# Side-chain requirements of a nanobody interface with a DUF4476 domain-containing protein

The site considered here, on a DUF4476 domain-containing protein, poses a problem of mixed chemistry. Its helices and adjoining loops present aromatic and aliphatic side chains among amides, hydroxyls and charges. A binder must cover the nonpolar surfaces while compensating the polar groups for any water it displaces.

Target sequence: MKKFSILILLMLCPLASFAKGPNCYSWPMNMTLAWMKNENIVDIRKLDESKTKITQLVSEEIKKGVYTQIYNFVFYDTHGNSYQVITKSQASYEECSISDVNKYLISKSQVH

Starting nanobody sequence: EVQLVESGGGVVQPGGSLRLSCAASGFTSSFSDEYWYRQAAGIERELIASIDGLGSTNYVDSVKGRFTISRDNSENTMYLQMNSLRAEDTGLYYCAKFDVLKFPPPARRAREGLVWGQGTLVTVSS

In silico complex, binder last:
């Protein structure tokens, strides 16, 4: 009973209210897509946007109102090939694109 | 060809409301951020609101609580609902959308990859 009550209380806590920083995934994602296009890593028109996996790994306030954010992106083409990129950038609640985006291609995987 | 067309601007009294629309066409990606900017006479364009691909919104302090950005993906249309309008809200309002396929190689900021509409005029006066 008390264990179940503790779990219910924890599940009722608005854990999202403790999330750090803005949700700014789209700026580093767009910069990654542009980079992969410009470097001829993949024809981004062949990516299946509905399959893209987006994970925020880090969001840490480094000065008042400015956050360093690290994202993991996994892009998939229509044939199941995948491209994993880690990004690092800075963001604020007023603007997501306040810094350059560091991009690191982690893996390419081809499926036959 | 990618295109943005704003509409809904006009003349309104202080305390009034307007709803701006931004119709997008020719874009091949749905992951692009969309923005509203405004430009008062003699001032550079300023970002006022944004919406990302997941529907998360951001606002500058001067419009927070009065303006609401939204998007209808089935109509490829973004909106700005403007309430409690003030004289200082007078200006030319632009929508903008990031186009990944047109992003120039040397660009380092989102604004350098934006496609812009022509603007719609909002005048708040007695």
């Amino acid at each position: 009973m008390k264990k179940f009550s503790i779990l219910i209380l924890l599940m009722l806590c608005p854990l999202a209210s403790f999330a750090k920083g803005p949700n700014c995934y789209s700026w580093p994602m767009n910069m990654t897509l542009a980079w992969m296009k410009n470097e001829n890593i993949v024809d981004i028109r062949k990516l299946d946007e509905s399959k893209t996996k987006i994970t925020q790994l880090v969001s840490e306030e480094i000065k008042k109102g400015v956050y360093t954010q690290i994202y993991n992106f996994v892009f998939y083409d229509t044939h199941g090939n995948s491209y994993q990129v880690i990004t690092k950038s800075q963001a604020s609640y007023e603007e997501c694109s306040i810094s350059d985006v560091n991009k690191y291609l982690i893996s390419k995987s081809q499926v036959h | 060809e990618v295109q943005l067309v704003e509409s809904g601007g006009g003349v309104v009294q202080p305390g009034g409301s307007l709803r701006l629309s931004c119709a997008a066409s020719g874009f091949t990606s749905s992951f692009s951020d969309e923005y509203w900017y405004r430009q008062a006479a003699g001032i550079e364009r300023e970002l006022i609101a944004s919406i990302d691909g997941l529907g998360s919104t951001n606002y500058v302090d001067s419009v927070k609580g009065r303006f609401t950005i939204s998007r209808d993906n089935s109509e490829n249309t973004m909106y700005l609902q403007m309430n409690s309008l003030r004289a200082e809200d007078t200006g030319l309002y632009y929508c903008a959308k990031f186009d990944v396929l047109k992003f120039p190689p040397p660009a380092r900021r989102a604004r350098e990859g934006l496609v812009w509409g022509q603007g719609t005029l909002v005048t708040v006066s007695s």

All structures and changes in binding are computational predictions, and none is a laboratory measurement. Numbering runs sequentially along each chain, without an antibody scheme, and residues belong to the binder unless assigned to the target. Each variant is compared with its parent, the best design so far, and replaces it only if predicted to bind better.

## The CDR1 and CDR2 contacts and their CDR3 neighbours

The first variant has threonine in place of Ser29, a CDR1 residue that hydrogen-bonds to target Glu49. Introducing it brings no shift in predicted binding. Thr29 rests against target Arg45 instead, and nearby contacts are both gained and lost, perhaps cancelling out.

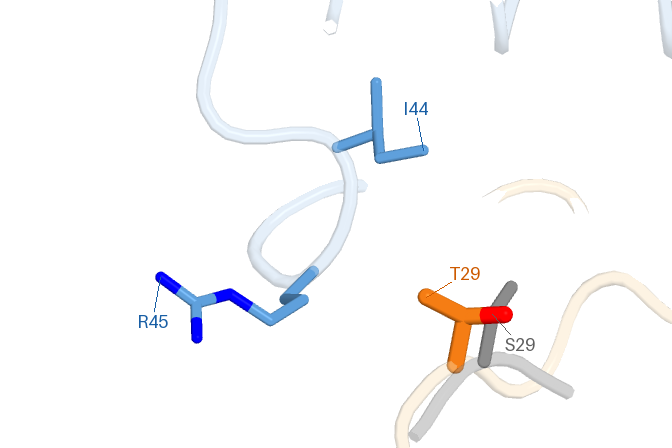
Threonine (orange) in place of Ser29 (gray) beside target Ile44 and Arg45 (blue), with the old binder laid onto the new pose. Dashes in these pictures mark polar contacts in a single prediction; the text counts only contacts that most of the models share.

In CDR3, serine in place of Pro105 alters a residue that only grazes target Asn38. Modelling places this variant level with the parent. Serine makes equally little contact, and the loss of a salt bridge between Arg108 and target Asp100 carries no evident cost.

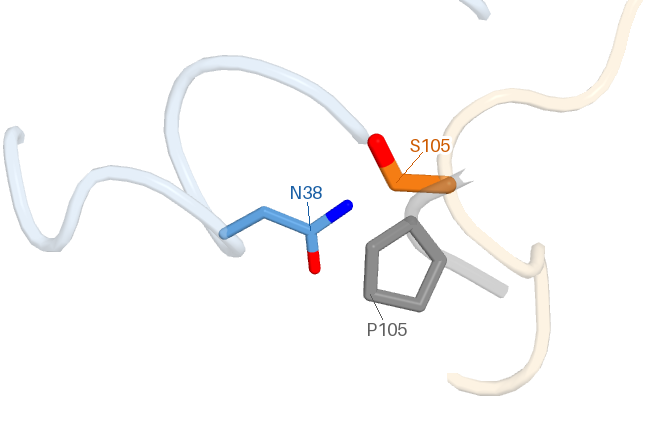
Serine in place of Pro105, beside target Asn38.

Tyrosine in place of Phe31 is paired with glutamine in place of Ser56 in CDR2. Phe31 lies against target Met29 and Glu49, while Ser56 brushes target Asn23. The pair seems neutral for predicted binding. Tyr31 adds contact with target Leu33 and hydrogen bonds to target Thr52 and the Glu49 backbone, and Gln56 bonds to target Asn23. These bonds may only repay the cost of removing water from the polar groups.

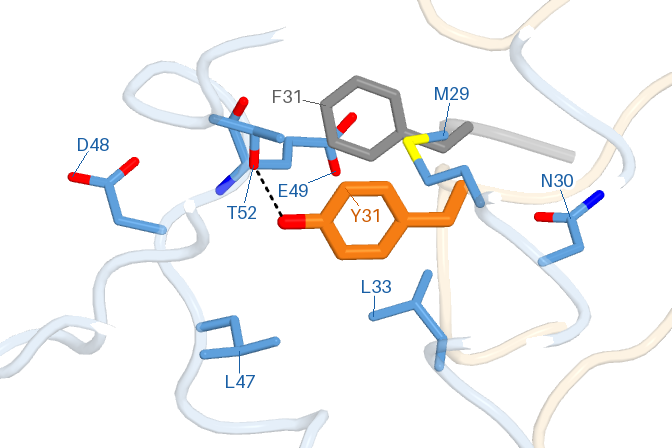
Tyrosine in place of Phe31, among target residues including Met29, Leu33, Glu49 and Thr52.

The next variant combines aspartate in place of Ser30 with leucine in place of both Ser56 and Ala110. The old residues respectively hydrogen-bond to target Glu49, skim target Asn23 and lean on target Trp27. It is predicted to be as effective a binder as the parent. Leu56 reaches target Tyr25 and Leu110 adds a backbone bond to target Ser97, but Leu54 leaves target Tyr25. Asp30 also loses the bonds to target Glu49, plausibly through charge repulsion.

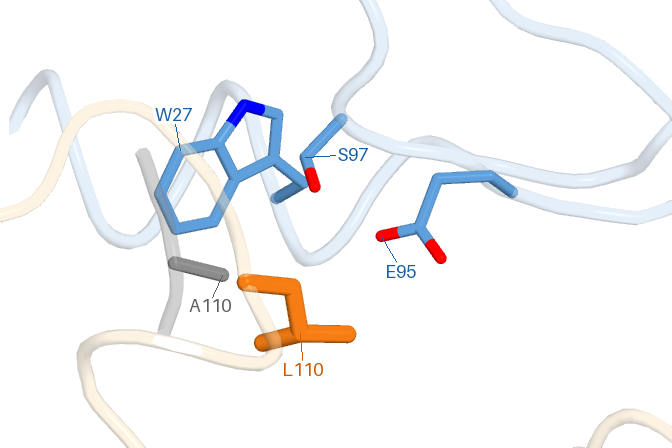
Leucine in place of Ala110, with target Trp27, Glu95 and Ser97.

Glycine in place of Ser32 removes a side chain in marginal contact with target Asn30. The computed affinity comes out even with the parent's. The contact stays marginal, while Asn58 gains a bond to the backbone of target Asn23. The serine hydroxyl appears dispensable.

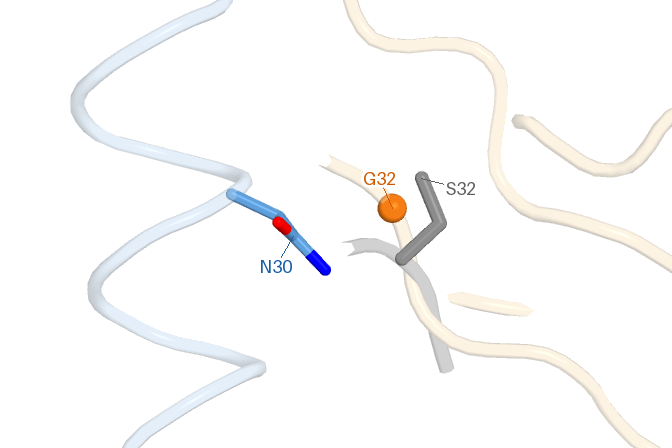
Glycine in place of Ser32, beside target Asn30.

Valine in place of Thr28, asparagine in place of Ser29 and valine in place of Leu54 come together. Thr28 has no lasting target contact, Ser29 bonds to target Glu49, and Leu54 meets target Tyr25 through packing and a backbone hydrogen bond. With these substitutions, the nanobody is expected to bind as before. Both hydrogen bonds disappear, but Val54 still covers target Tyr25 and Phe27 reaches target Arg45, which may compensate.

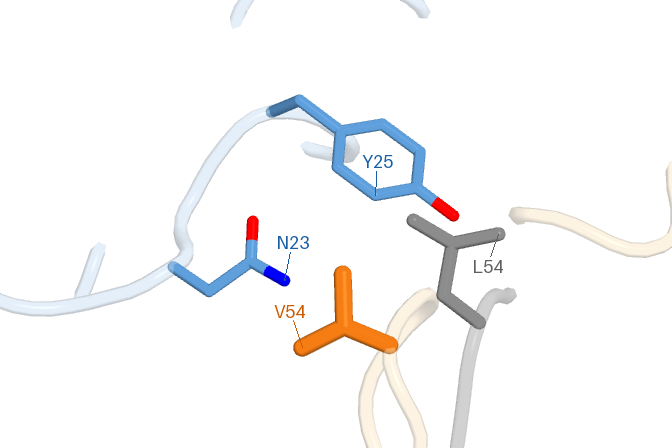
Valine in place of Leu54, with target Asn23 and Tyr25.

Isoleucine in place of Ser30 and leucine in place of Phe31 alter neighbours that both engage target Glu49, with Phe31 also touching target Met29. Introducing them leaves predicted binding unchanged. The bonds from position 30 and the contact with target Met29 are lost, possibly offset by a backbone bond from Val100 to target Lys37.

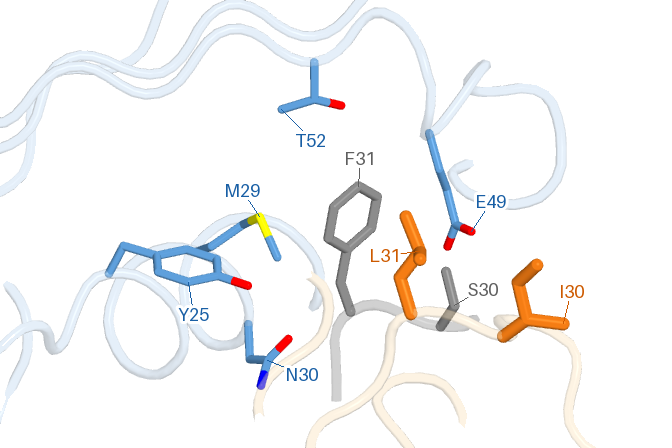
Isoleucine in place of Ser30 and leucine in place of Phe31, near target Tyr25, Met29 and Glu49.

Leucine in place of Phe31 is then made alone, removing the ring that lies against target Met29 and Glu49. The prediction puts it level with the parent. Leucine retains both contacts, suggesting that they do not require an aromatic ring.

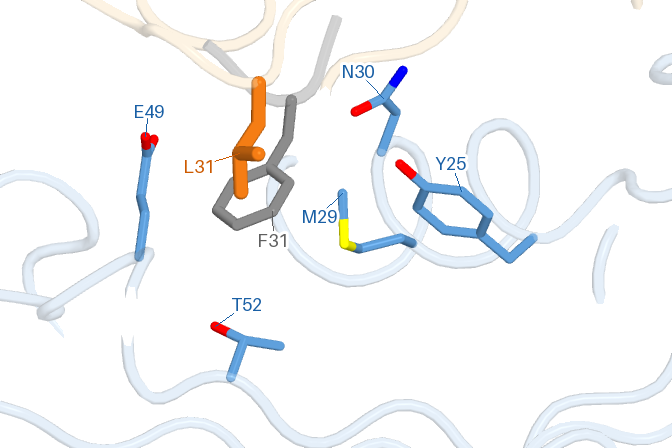
Leucine in place of Phe31, with target Tyr25, Met29, Asn30, Glu49 and Thr52.

Serine in place of Asp52 accompanies isoleucine in place of Val100. Asp52 abuts target Tyr25, and Val100 sits among target Asn30, Leu33, Ala34 and Ile44. The combination appears neutral in the model. Ser52 adds a hydrogen bond to target Tyr25 as Leu54 loses its own, and Ile100 gives up target Ile44, so the extra bulk seems to buy no wider coverage. The starting design remains the parent.

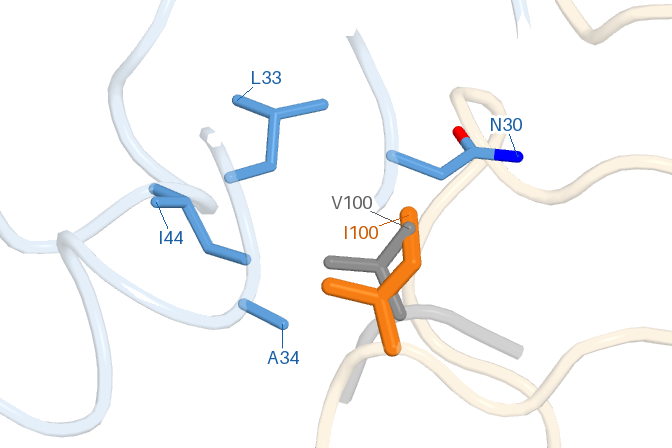
Isoleucine in place of Val100, with target Asn30, Leu33, Ala34 and Ile44.

## CDR3 along the target's helices and loop

Leucine in place of both Ser30 and Phe103 is combined with serine in place of Arg109. Ser30 bonds to target Glu49, Phe103 covers target Met31 and Ala34, and Arg109 lies against target Ile98. This variant is a stronger predicted binder and becomes the parent. Leu30 keeps the backbone bond to target Glu49, but Leu103 and Ser109 make only glancing contacts, and Arg108 loses its salt bridge to target Asp100. The contacts do not explain the gain, and no single substitution can be credited.

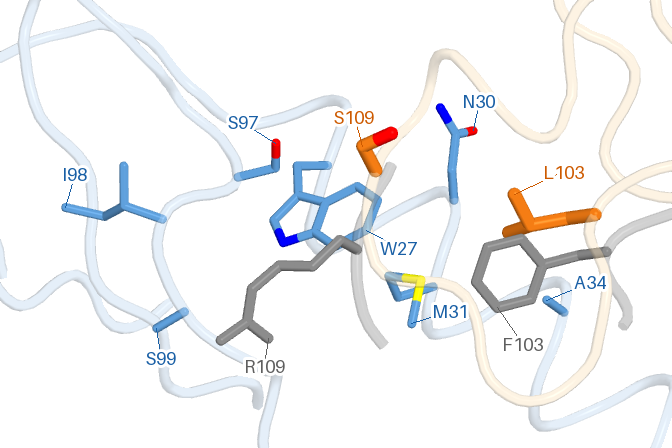
Leucine in place of Phe103 and serine in place of Arg109, near target Trp27, Met31, Ala34, Ser97 and Ile98.

Arginine in place of Lys102 preserves the charge of a residue with no persistent target contact. Its computed affinity comes out behind the parent's. Arginine finds no partner either, and the backbone bond between Leu30 and target Glu49 is lost. An indirect effect on how the binder sits is possible.

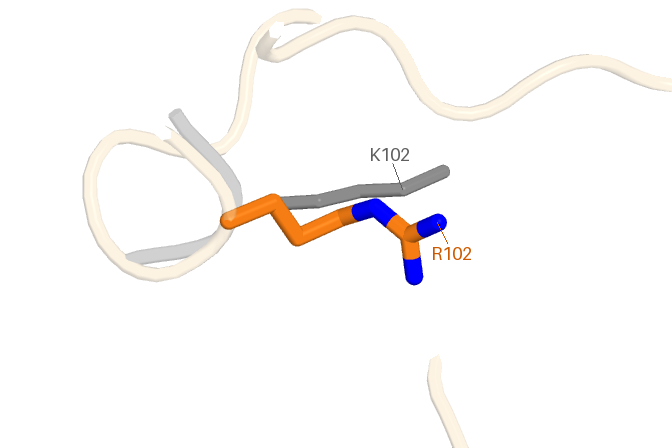
Arginine in place of Lys102, with no target residue near enough to draw.

Histidine in place of Phe98 changes a ring that rests on target Asn30. With this substitution, the nanobody is predicted to bind far more loosely. The variant cannot be placed reliably on the target, so its contacts are unknown. A smaller, more polar ring may fail to support the interface or the base of CDR3.

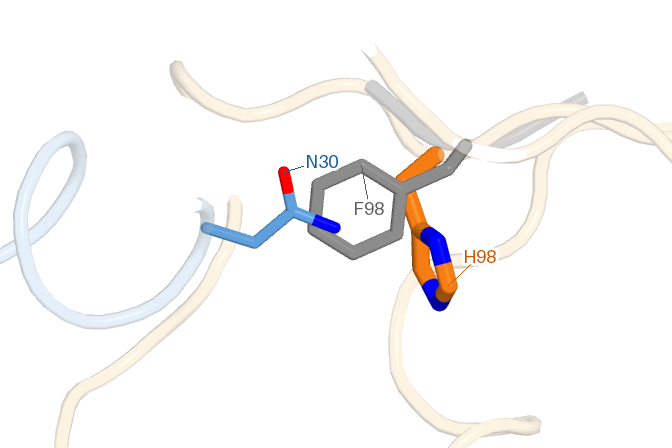
Histidine in place of Phe98, beside target Asn30.

Serine in place of Pro105 returns, now with proline in place of Ala110. Pro105 grazes target Asn38, and Ala110 contacts target Trp27. Introducing the pair improves predicted binding, and both are carried forward. Ser105 hydrogen-bonds to target Asn38, while Pro110 fits against target Trp27 and Ser97. Proline rings often stack well on tryptophan and also restrain a loop. That offers a plausible reason, but serine alone was neutral in a different parent, so the contributions remain unseparated.

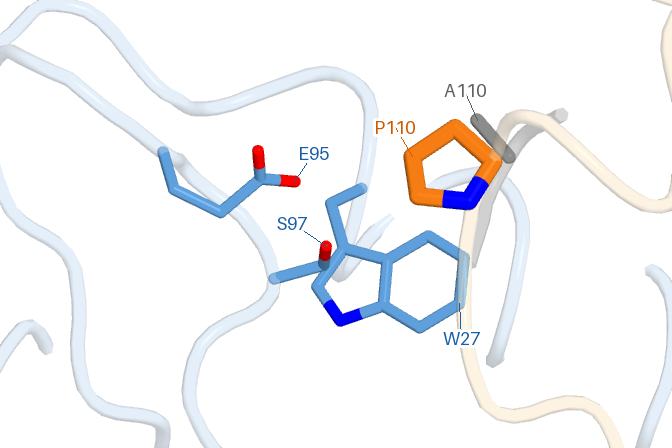
Proline in place of Ala110, with target Trp27, Glu95 and Ser97.

## CDR1 at target Glu49

Leucine in place of Phe31 is now made in this parent, where the ring's packing partner is target Glu49. Modelling places the variant above the parent, which it replaces. Leu31 keeps that packing and adds a backbone hydrogen bond to target Glu49, while Val100 loses contact with target Ile44. Since the same substitution is neutral in the starting design, the intervening changes probably allow the smaller residue to settle into a better bonding geometry.

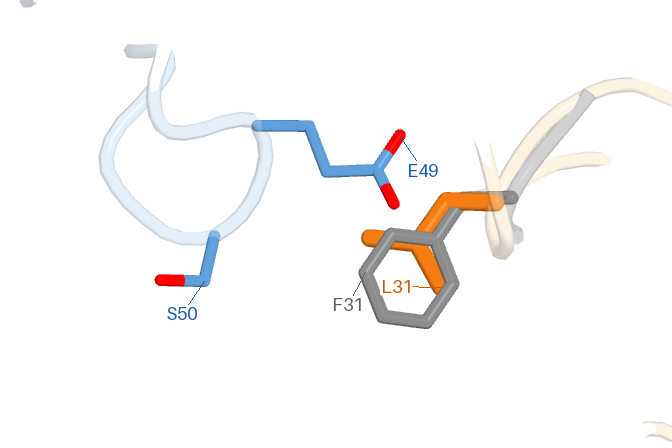
Leucine in place of Phe31, with target Glu49 and Ser50.

## CDR3 around target Trp27

Proline in place of Ser105 and alanine in place of Pro110 restore the original residues. In this parent Ser105 only brushes target Asn38, and Pro110 lies against target Trp27. The reversal seems to hurt predicted binding. Both restored residues make similar contacts, and Val100 even regains target Ile44. The advantage of Ser105 with Pro110 may therefore lie in loop shape or closeness of fit.

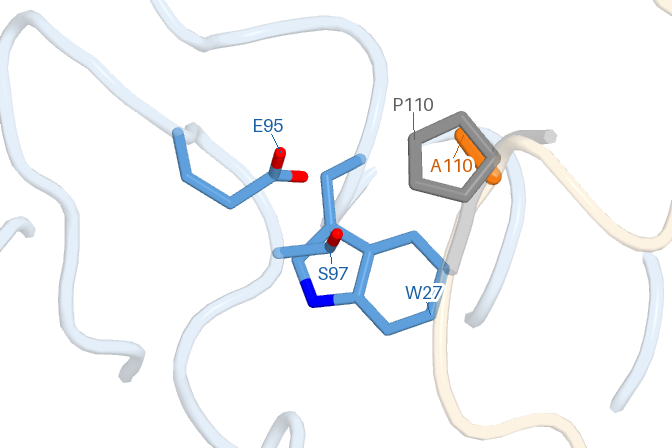
Alanine in place of Pro110, with target Trp27, Glu95 and Ser97.

Aspartate in place of Ser109 puts a charge where serine lightly touches target Trp27 and Ser97. This variant is a far weaker predicted binder than the parent. Asp109 merely skims target Trp27, and added contacts from Val100 and Leu103 do not compensate. Repulsion from nearby target Glu95, or the cost of partly burying a carboxylate, would fit the tolerance of both arginine and serine here.

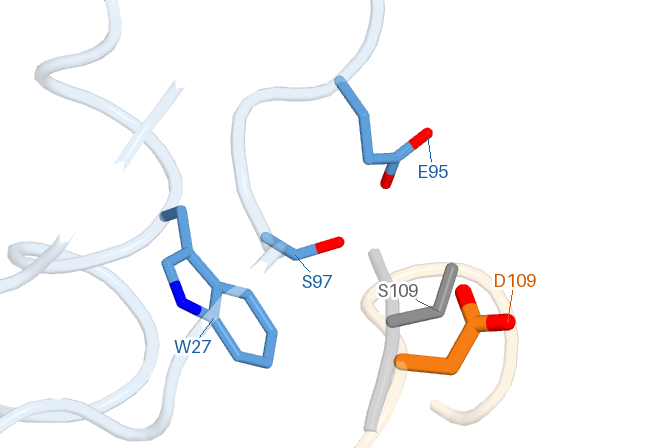
Aspartate in place of Ser109, with target Trp27, Glu95 and Ser97.

Serine in place of both Glu34 and Pro110 changes a CDR1 residue without stable target contact and the proline resting on target Trp27. The computed affinity falls behind the parent's. Ser110 scarcely reaches target Trp27 and Asn30, and Ser34 remains out of contact. Lost nonpolar packing is a likely cause, although a structural role for Glu34 cannot be excluded.

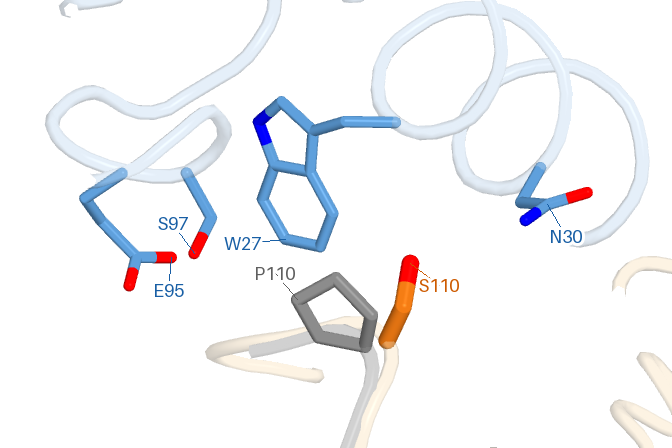
Serine in place of Pro110, with target Trp27, Asn30, Glu95 and Ser97.

## The interface as a whole

The best design has leucine in place of Ser30, Phe31 and Phe103, serine in place of Pro105 and Arg109, and proline in place of Ala110. It is predicted to bind far better than the starting nanobody, although its interface is modelled with only moderate confidence.

Final sequence: EVQLVESGGGVVQPGGSLRLSCAASGFTSLLSDEYWYRQAAGIERELIASIDGLGSTNYVDSVKGRFTISRDNSENTMYLQMNSLRAEDTGLYYCAKFDVLKLPSPARSPREGLVWGQGTLVTVSS

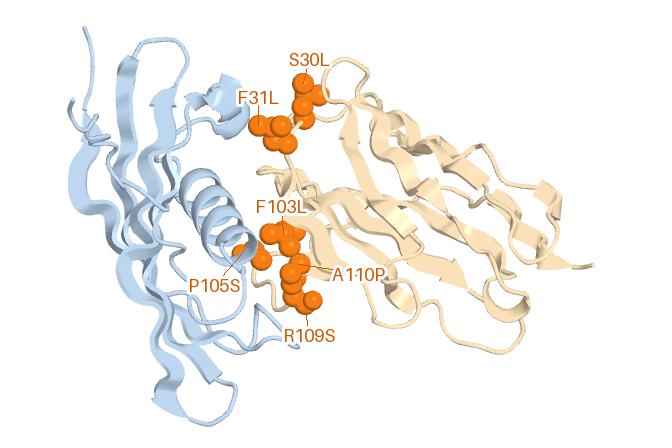
The final complex, with the target pale blue, the binder pale orange and side chains that differ from the start as orange spheres.

The predictions favor a binder that engages this site with all three CDRs. In CDR1, target Glu49 is held by Ser29 and the backbones of Leu30 and Leu31, with the benefit of Leu31 depending on the rest of the design, and Asp33 bonds to target Ser26. In CDR2, Asp52, Gly53 and Leu54 gather around target Tyr25, where variants containing Ser52 or Val54 are tolerated.

In CDR3, the favored contacts come mainly from nonpolar side chains: Phe98 on target Asn30, Val100 on target Leu33 and Ala34, Leu101 on target Lys37 and Ile44, and Pro110, accompanied by Ser105, on target Trp27. The predictions argue most strongly against histidine at position 98 and aspartate at 109, and also against arginine at 102 and the tested combinations that remove Pro110. They give little reason to add hydrogen bonds for their own sake, and they show that a substitution neutral in one parent can be worth revisiting in another.